Side chains at the interface between a minibinder and a SpoIIAA-like protein

The target was a SpoIIAA-like protein from Salinimicrobium: MSHFQSSLNLPFTTFYFYENYVVSEPHEGIVIGDSEIDQIREICATHYSNKKFVYISHRINNFSVNPMVYKKLGEMKNMVGFGVVSQKVSSLNMAAFEKNFSKAPFEMFLDLEKAKGWIQKILTS

The starting design was a minibinder of 76 residues: MSESEYKGAGDDEIKNLYENLELTAEFIKEGGIDDKEIAREAKKDFEKMKPQLTDERFEKVRAKIREIIDLLKAQL

The target site combined a hydrophobic surface (Pro67, Met68, Met94, Phe97 and Phe101) with a loop, Asn62 to Asn66, that offered backbone hydrogen bonds. The binder's second helix ran along both. Its first helix met the target's Val89, Ser90 and Asn93, and its third lay against the stretch from Asn93 to Phe101. All structures and binding outcomes here were computed, and none was measured. Each round applied one or two substitutions to the current lead, the best design up to that point.

Round 1 combined D12H and A42V. The binder's Asp12, in the second helix, only grazed the target's Asn62, while Ala42, in the third, rested on Phe97. The variant was far less likely to bind, by the model, and had no reliable pose. Valine may have crowded Phe97, but its effect could not be separated from that of the histidine.

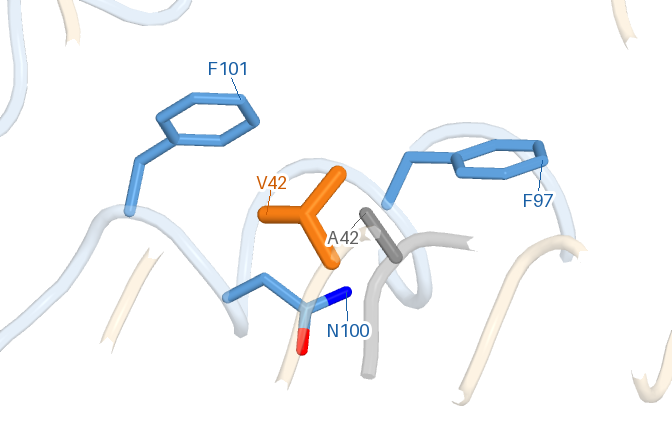
A42V is shown with the old side chain in gray, the new one in orange, and the target's Phe97, Asn100 and Phe101 in blue. The close-ups each come from a single predicted structure, whose polar contacts are dashed; the description keeps to bonds found in a majority of the models.

Round 2 made I33P in the binder loop between the second and third helices, where isoleucine touched the target's Phe97 and Phe101. The modelled interface deteriorated sharply. Proline reached only Phe101, so it probably covered less of the aromatic surface, and its ring may also have constrained the loop.

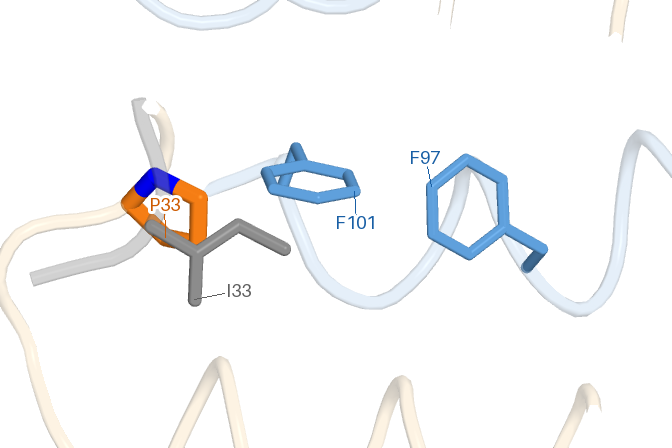
I33P is shown beside the target's Phe97 and Phe101.

Round 3 paired E13L with A42M. Glu13, in the binder's second helix, lay against the target's Lys88 and hydrogen-bonded to both the side chain and backbone of Ser90; Ala42 sat on Phe97. The pair was predicted to bind much worse, with no dependable placement on the target. Leucine cannot make glutamate's hydrogen bonds, and methionine needs much more room than alanine, so either could have been responsible.

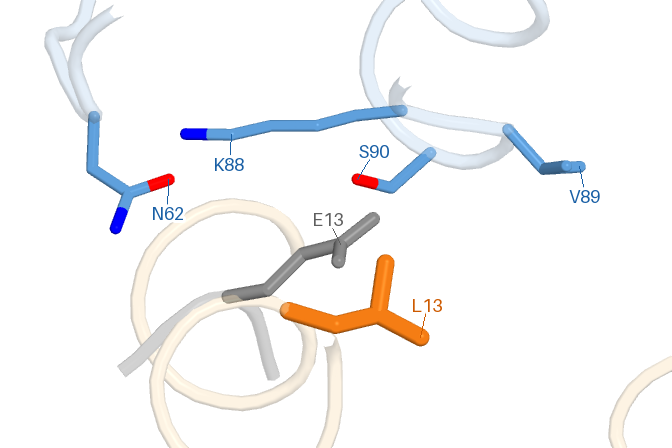
E13L is laid onto the earlier design's pose near the target's Lys88, Val89 and Ser90.

Round 4 introduced N20T and D45N. Asn20, in the binder's second helix, hydrogen-bonded to the target backbone at Phe63 and Val65 and touched Ser64 and Met94. Asp45, in the third, hydrogen-bonded to the target's Asn100. Together the substitutions were expected to hurt greatly, and no trustworthy pose emerged. Two polar attachments had changed at once, so this round could not assign the loss to either.

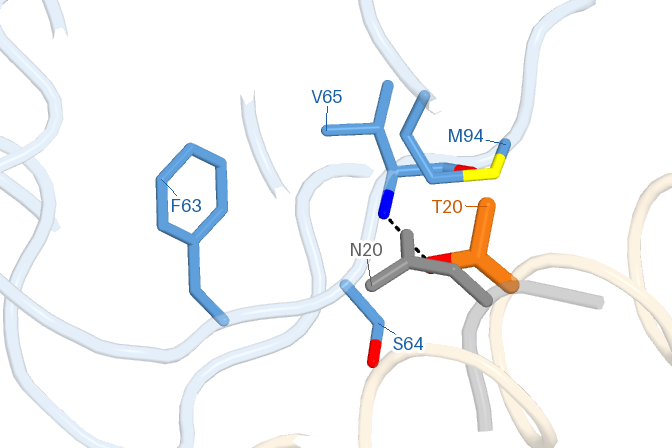
N20T is shown with the target's Phe63, Ser64, Val65 and Met94.

Round 5 placed T24P in the binder's second helix, where threonine leaned on the target's Phe97. The modelled interaction became far weaker, leaving the bound arrangement uncertain. Proline lacks the backbone amide hydrogen that a helix uses for its internal bonds, so it probably distorted this central helix.

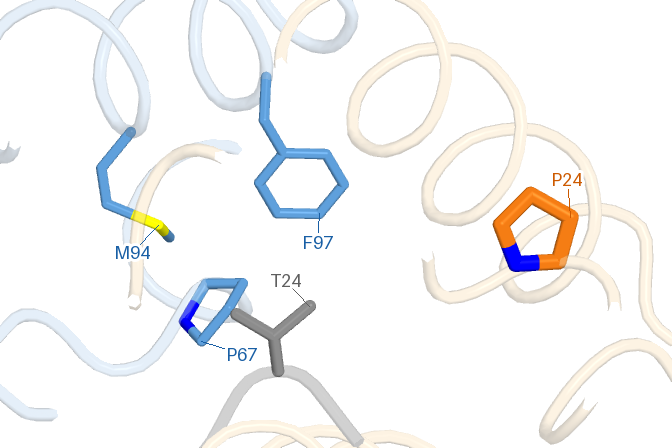
T24P is superimposed on the earlier pose beside the target's Pro67, Met94 and Phe97.

Round 6 replaced two binder aromatics through Y6R and F27M. Tyr6, in the first helix, touched the target's Val89 and Ser90 and hydrogen-bonded to Asn93. Phe27, in the second, nestled among the target's Pro67, Met68, Lys71 and Phe101. Predicted binding was much worse. Arg6 found no lasting partner, and Met27 kept the old contacts except Lys71. The loss of either ring's packing could have contributed.

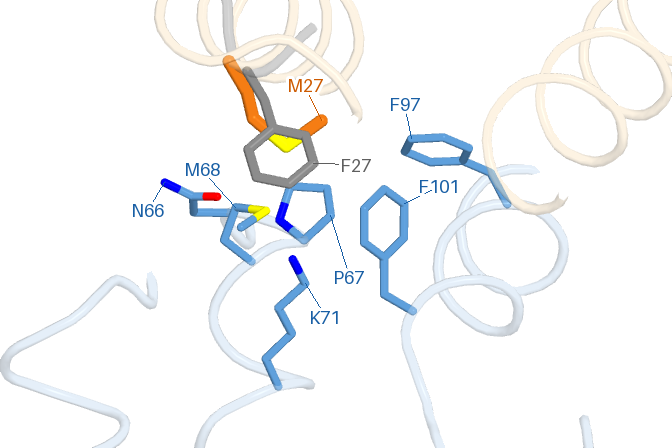
F27M is shown among the target's Pro67, Met68, Lys71 and Phe101.

Round 7 made E41P in the binder's third helix, at a glutamate that only brushed the target's Asn100. By the model, binding became far less likely, and no clear pose was found. With so little direct contact to lose, the likelier cause was proline disturbing the helix that positioned Ala42 and Asp45.

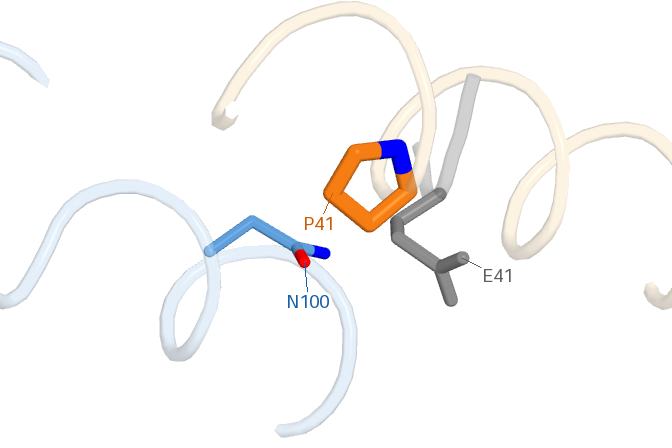
E41P is shown next to the target's Asn100.

Round 8 combined E41D and F46L in that same helix. Glu41 lay at the fringe of the target's Asn100, and Phe46 pressed against Phe97. The modelled interface deteriorated greatly, and the new contacts could not be established. Aspartate favors helices less than glutamate does, and branched leucine fills space differently from a flat ring, but neither explanation was isolated.

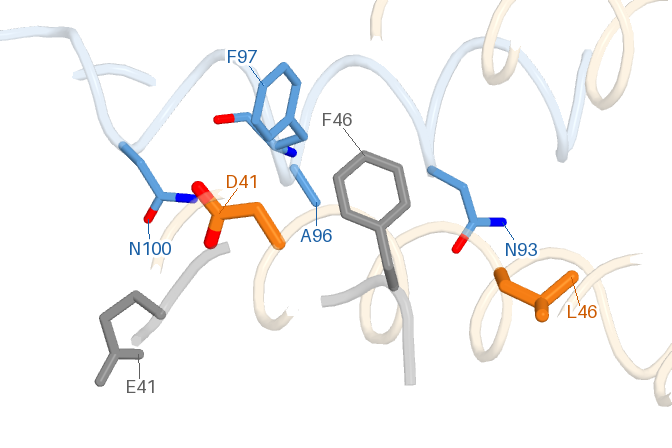
E41D and F46L are laid onto the earlier pose near the target's Asn93, Ala96, Phe97 and Asn100.

Round 9 tested D12N, removing the charge from a binder residue in marginal contact with the target's Asn62. Predicted binding was essentially unchanged. Asn12 made the same faint contact, suggesting that the charge mattered little here. The substitution was not kept.

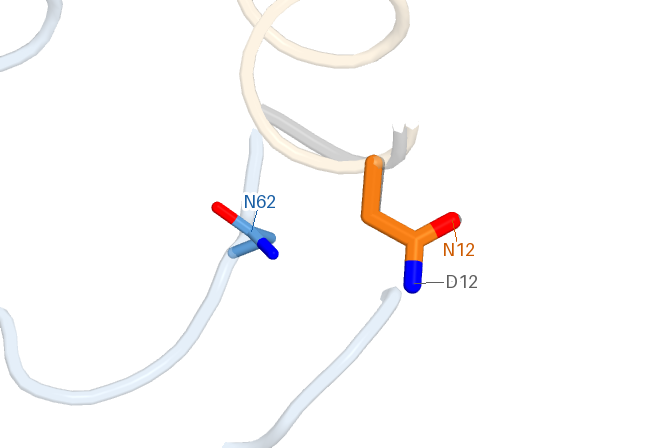
D12N is shown beside the target's Asn62.

Round 10 joined N16A to F46L. Asn16, in the binder's second helix, touched the target's Asn62 and Phe63 and hydrogen-bonded to the latter's backbone; Phe46 met Phe97. The combination was expected to hurt severely and gave no credible pose. Alanine's side chain could not have kept that hydrogen bond, although F46L, shared with round 8, was also a plausible cause.

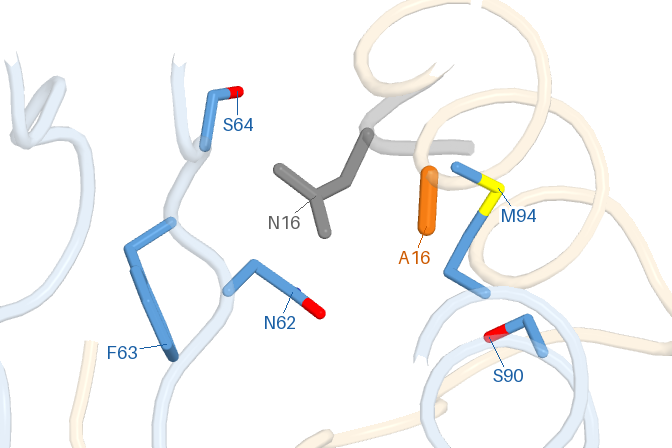
N16A is overlaid on the earlier pose by the target's Asn62, Phe63 and Ser64.

Round 11 brought L23F to the binder's second helix and Q52M to its third. Leu23 skimmed the target's Val31 and Ser64 through Pro67, and Gln52 scarcely reached Asn93. The modelled interaction stayed about as strong as before. Phe23 settled against Val31, Ser64 and Asn66, Met52 remained peripheral, and the binder's Glu5 lost contact with Val89. Gains and losses may have cancelled, and neither substitution was retained.

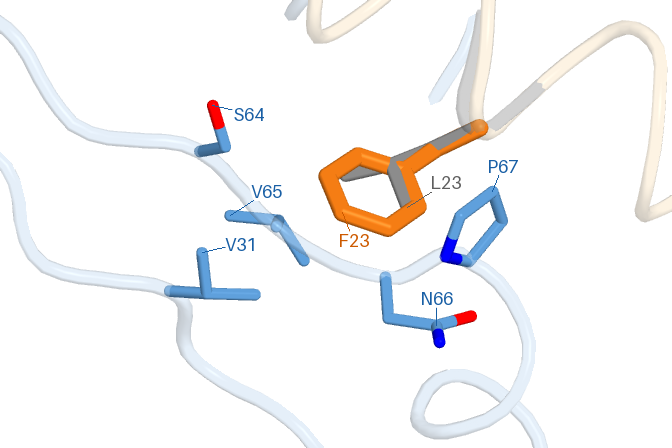
L23F is shown with the target's Val31 and Ser64 through Pro67.

Round 12 paired I33L with E41D. The binder's loop residue Ile33 contacted the target's Phe97 and Phe101, while Glu41 hardly met Asn100. The variant was predicted to bind far worse and could not be placed reliably. The loop may have needed isoleucine's particular shape, as round 2 also suggested, or Asp41 may have weakened the third helix. The starting design remained the current lead.

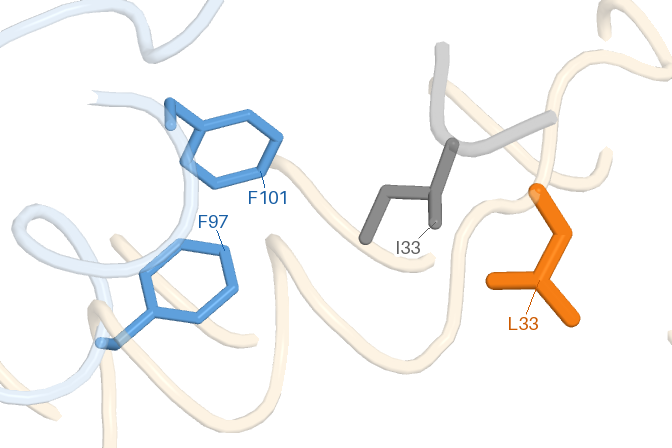
I33L is laid onto the earlier pose against the target's Phe97 and Phe101.

Round 13 made F46M alone, where the binder's phenylalanine lay against the target's Phe97. The modelled interface improved, and this variant became the current lead. Met46 still touched Phe97, and the binder's Gln52 gained a hydrogen bond to Asn93. A flexible, unbranched side chain perhaps let the third helix settle more comfortably. Leucine might not have allowed this, but it had been tried only alongside other substitutions.

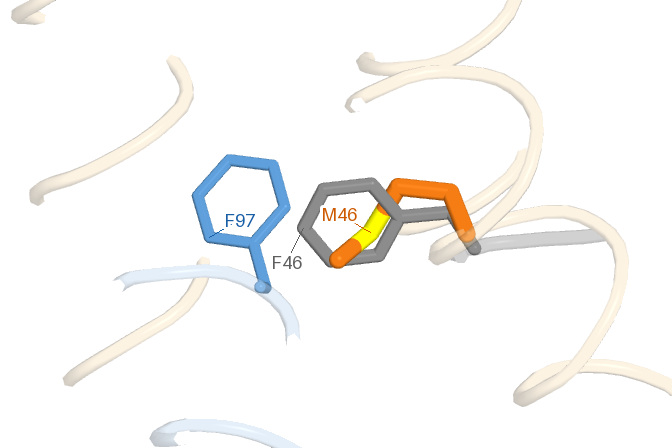
F46M is shown against the target's Phe97.

Round 14 added F27Y and I38R. In the current lead, Phe27 touched the target's Pro67, Met68 and Phe101, and Ile38, in the third helix, also met Phe101. The pair was predicted to bind better, and both were carried forward. Tyr27 preserved the ring's contacts, while Arg38 hydrogen-bonded to the target backbone at Asn100 and Ser102 and lay along Lys103. Arginine's long reach and hydrogen-bond donors suit exposed carbonyls, which may explain the gain, although neither substitution was tested alone. Other contacts shifted too: the binder's Thr24 gained Pro67 and Phe101, Glu19 bonded to Ser64, and Asn20 lost its bond to Phe63.

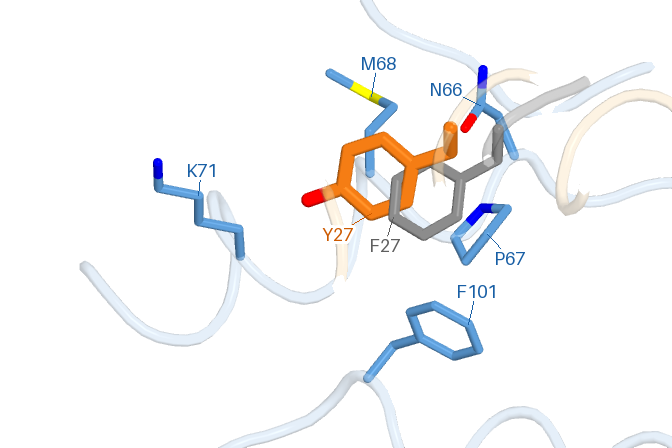
F27Y is shown among the target's Pro67, Met68, Lys71 and Phe101.

Round 15 tried Y27T, replacing the binder ring that rested on the target's Pro67, Met68 and Phe101. The modelled interaction got much weaker, so Tyr27 stayed. Thr27 hydrogen-bonded to Asn66 and still touched Met68, but no longer reached Pro67 or Phe101, and the binder's Asn16 and Glu19 lost hydrogen bonds to Ser64. The new polar contact apparently could not replace broad aromatic packing, a reading consistent with round 6.

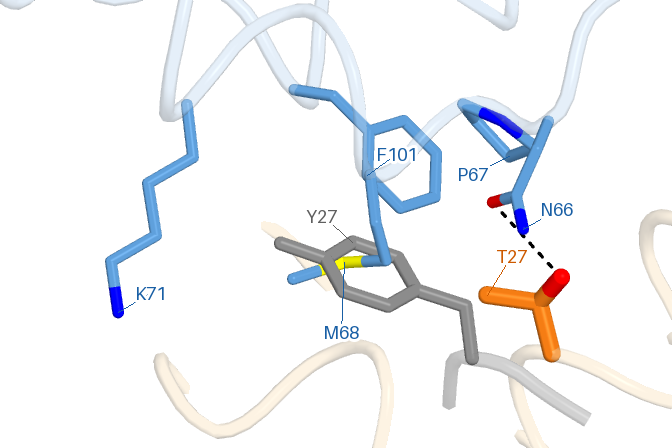
Y27T is shown with the target's Asn66, Pro67, Met68 and Phe101.

Round 16 combined E19Y and N20T in the binder's second helix. Glu19 hydrogen-bonded to the target's Ser64, while Asn20 touched Ser64 and Met94 and bonded to Glu98 and the Val65 backbone. By the model, this variant was more likely to bind, and it became the current lead. Tyr19 lay against Val31 and Ser64, and Thr20 touched Val65 while keeping the backbone bond. Elsewhere, the binder's Glu13 gained a salt bridge to Lys88, and Tyr6 lost its bond to Asn93. The added packing may have driven the gain. N20T had also appeared in round 4, so either D45N caused that loss or threonine's effect depended on the surrounding sequence.

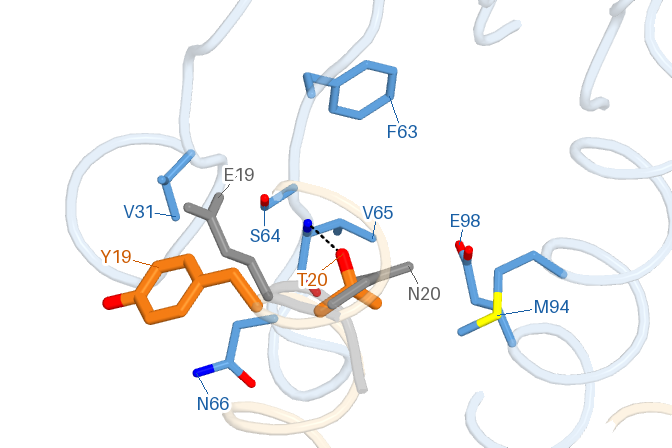
E19Y and N20T are shown with the target's Val31, Ser64, Val65, Met94 and Glu98.

The best design overall carried E19Y, N20T, F27Y, I38R and F46M. It had a confidently modelled interface and was predicted to bind far better than the start.

Its sequence was: MSESEYKGAGDDEIKNLYYTLELTAEYIKEGGIDDKERAREAKKDMEKMKPQLTDERFEKVRAKIREIIDLLKAQL

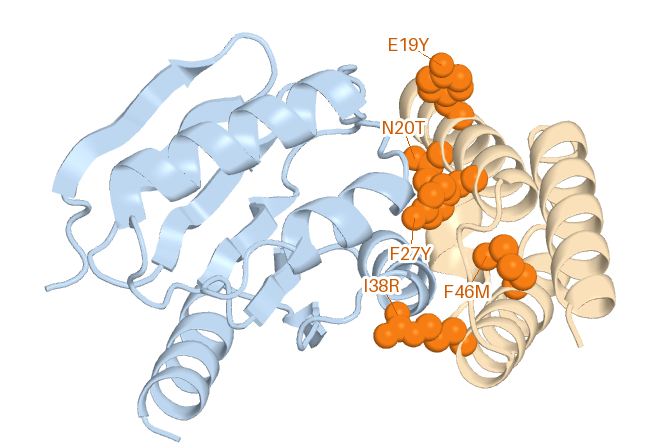
The final complex is shown with the target in pale blue, the binder in pale orange, and the side chains that differ from the start as orange spheres.

Against this target, the predictions favored closely fitted cover for the hydrophobic surface. That meant an aromatic ring at binder position 27 over the target's Pro67, Met68 and Phe101, isoleucine at 33 beside Phe101, and flexible methionine at 46 on Phe97. The binder's Thr24 and small Ala42 also met Phe97, while Leu17, Leu21 and Met49 covered Met94.

Around that core, the favored design offered hydrogen-bonding side chains: Glu13 for the target's Ser90, with a salt bridge to Lys88, Asn16 and Thr20 for the loop at Ser64 and Val65, Arg38 for the backbone at Asn100 and Ser102, and Asp45 for Asn100. The binder's Tyr19 extended the packing to Val31. The evidence for these positions came from paired substitutions, so their individual contributions remained uncertain.

The predictions argued most clearly against proline at binder positions 24, 33 and 41 and against a small polar residue at 27. More tentatively, they disfavored enlarging Ala42, shortening Glu41 to aspartate, placing leucine at 33 or 46, replacing Tyr6 with arginine, and removing the hydrogen-bonding groups at 13 and 16.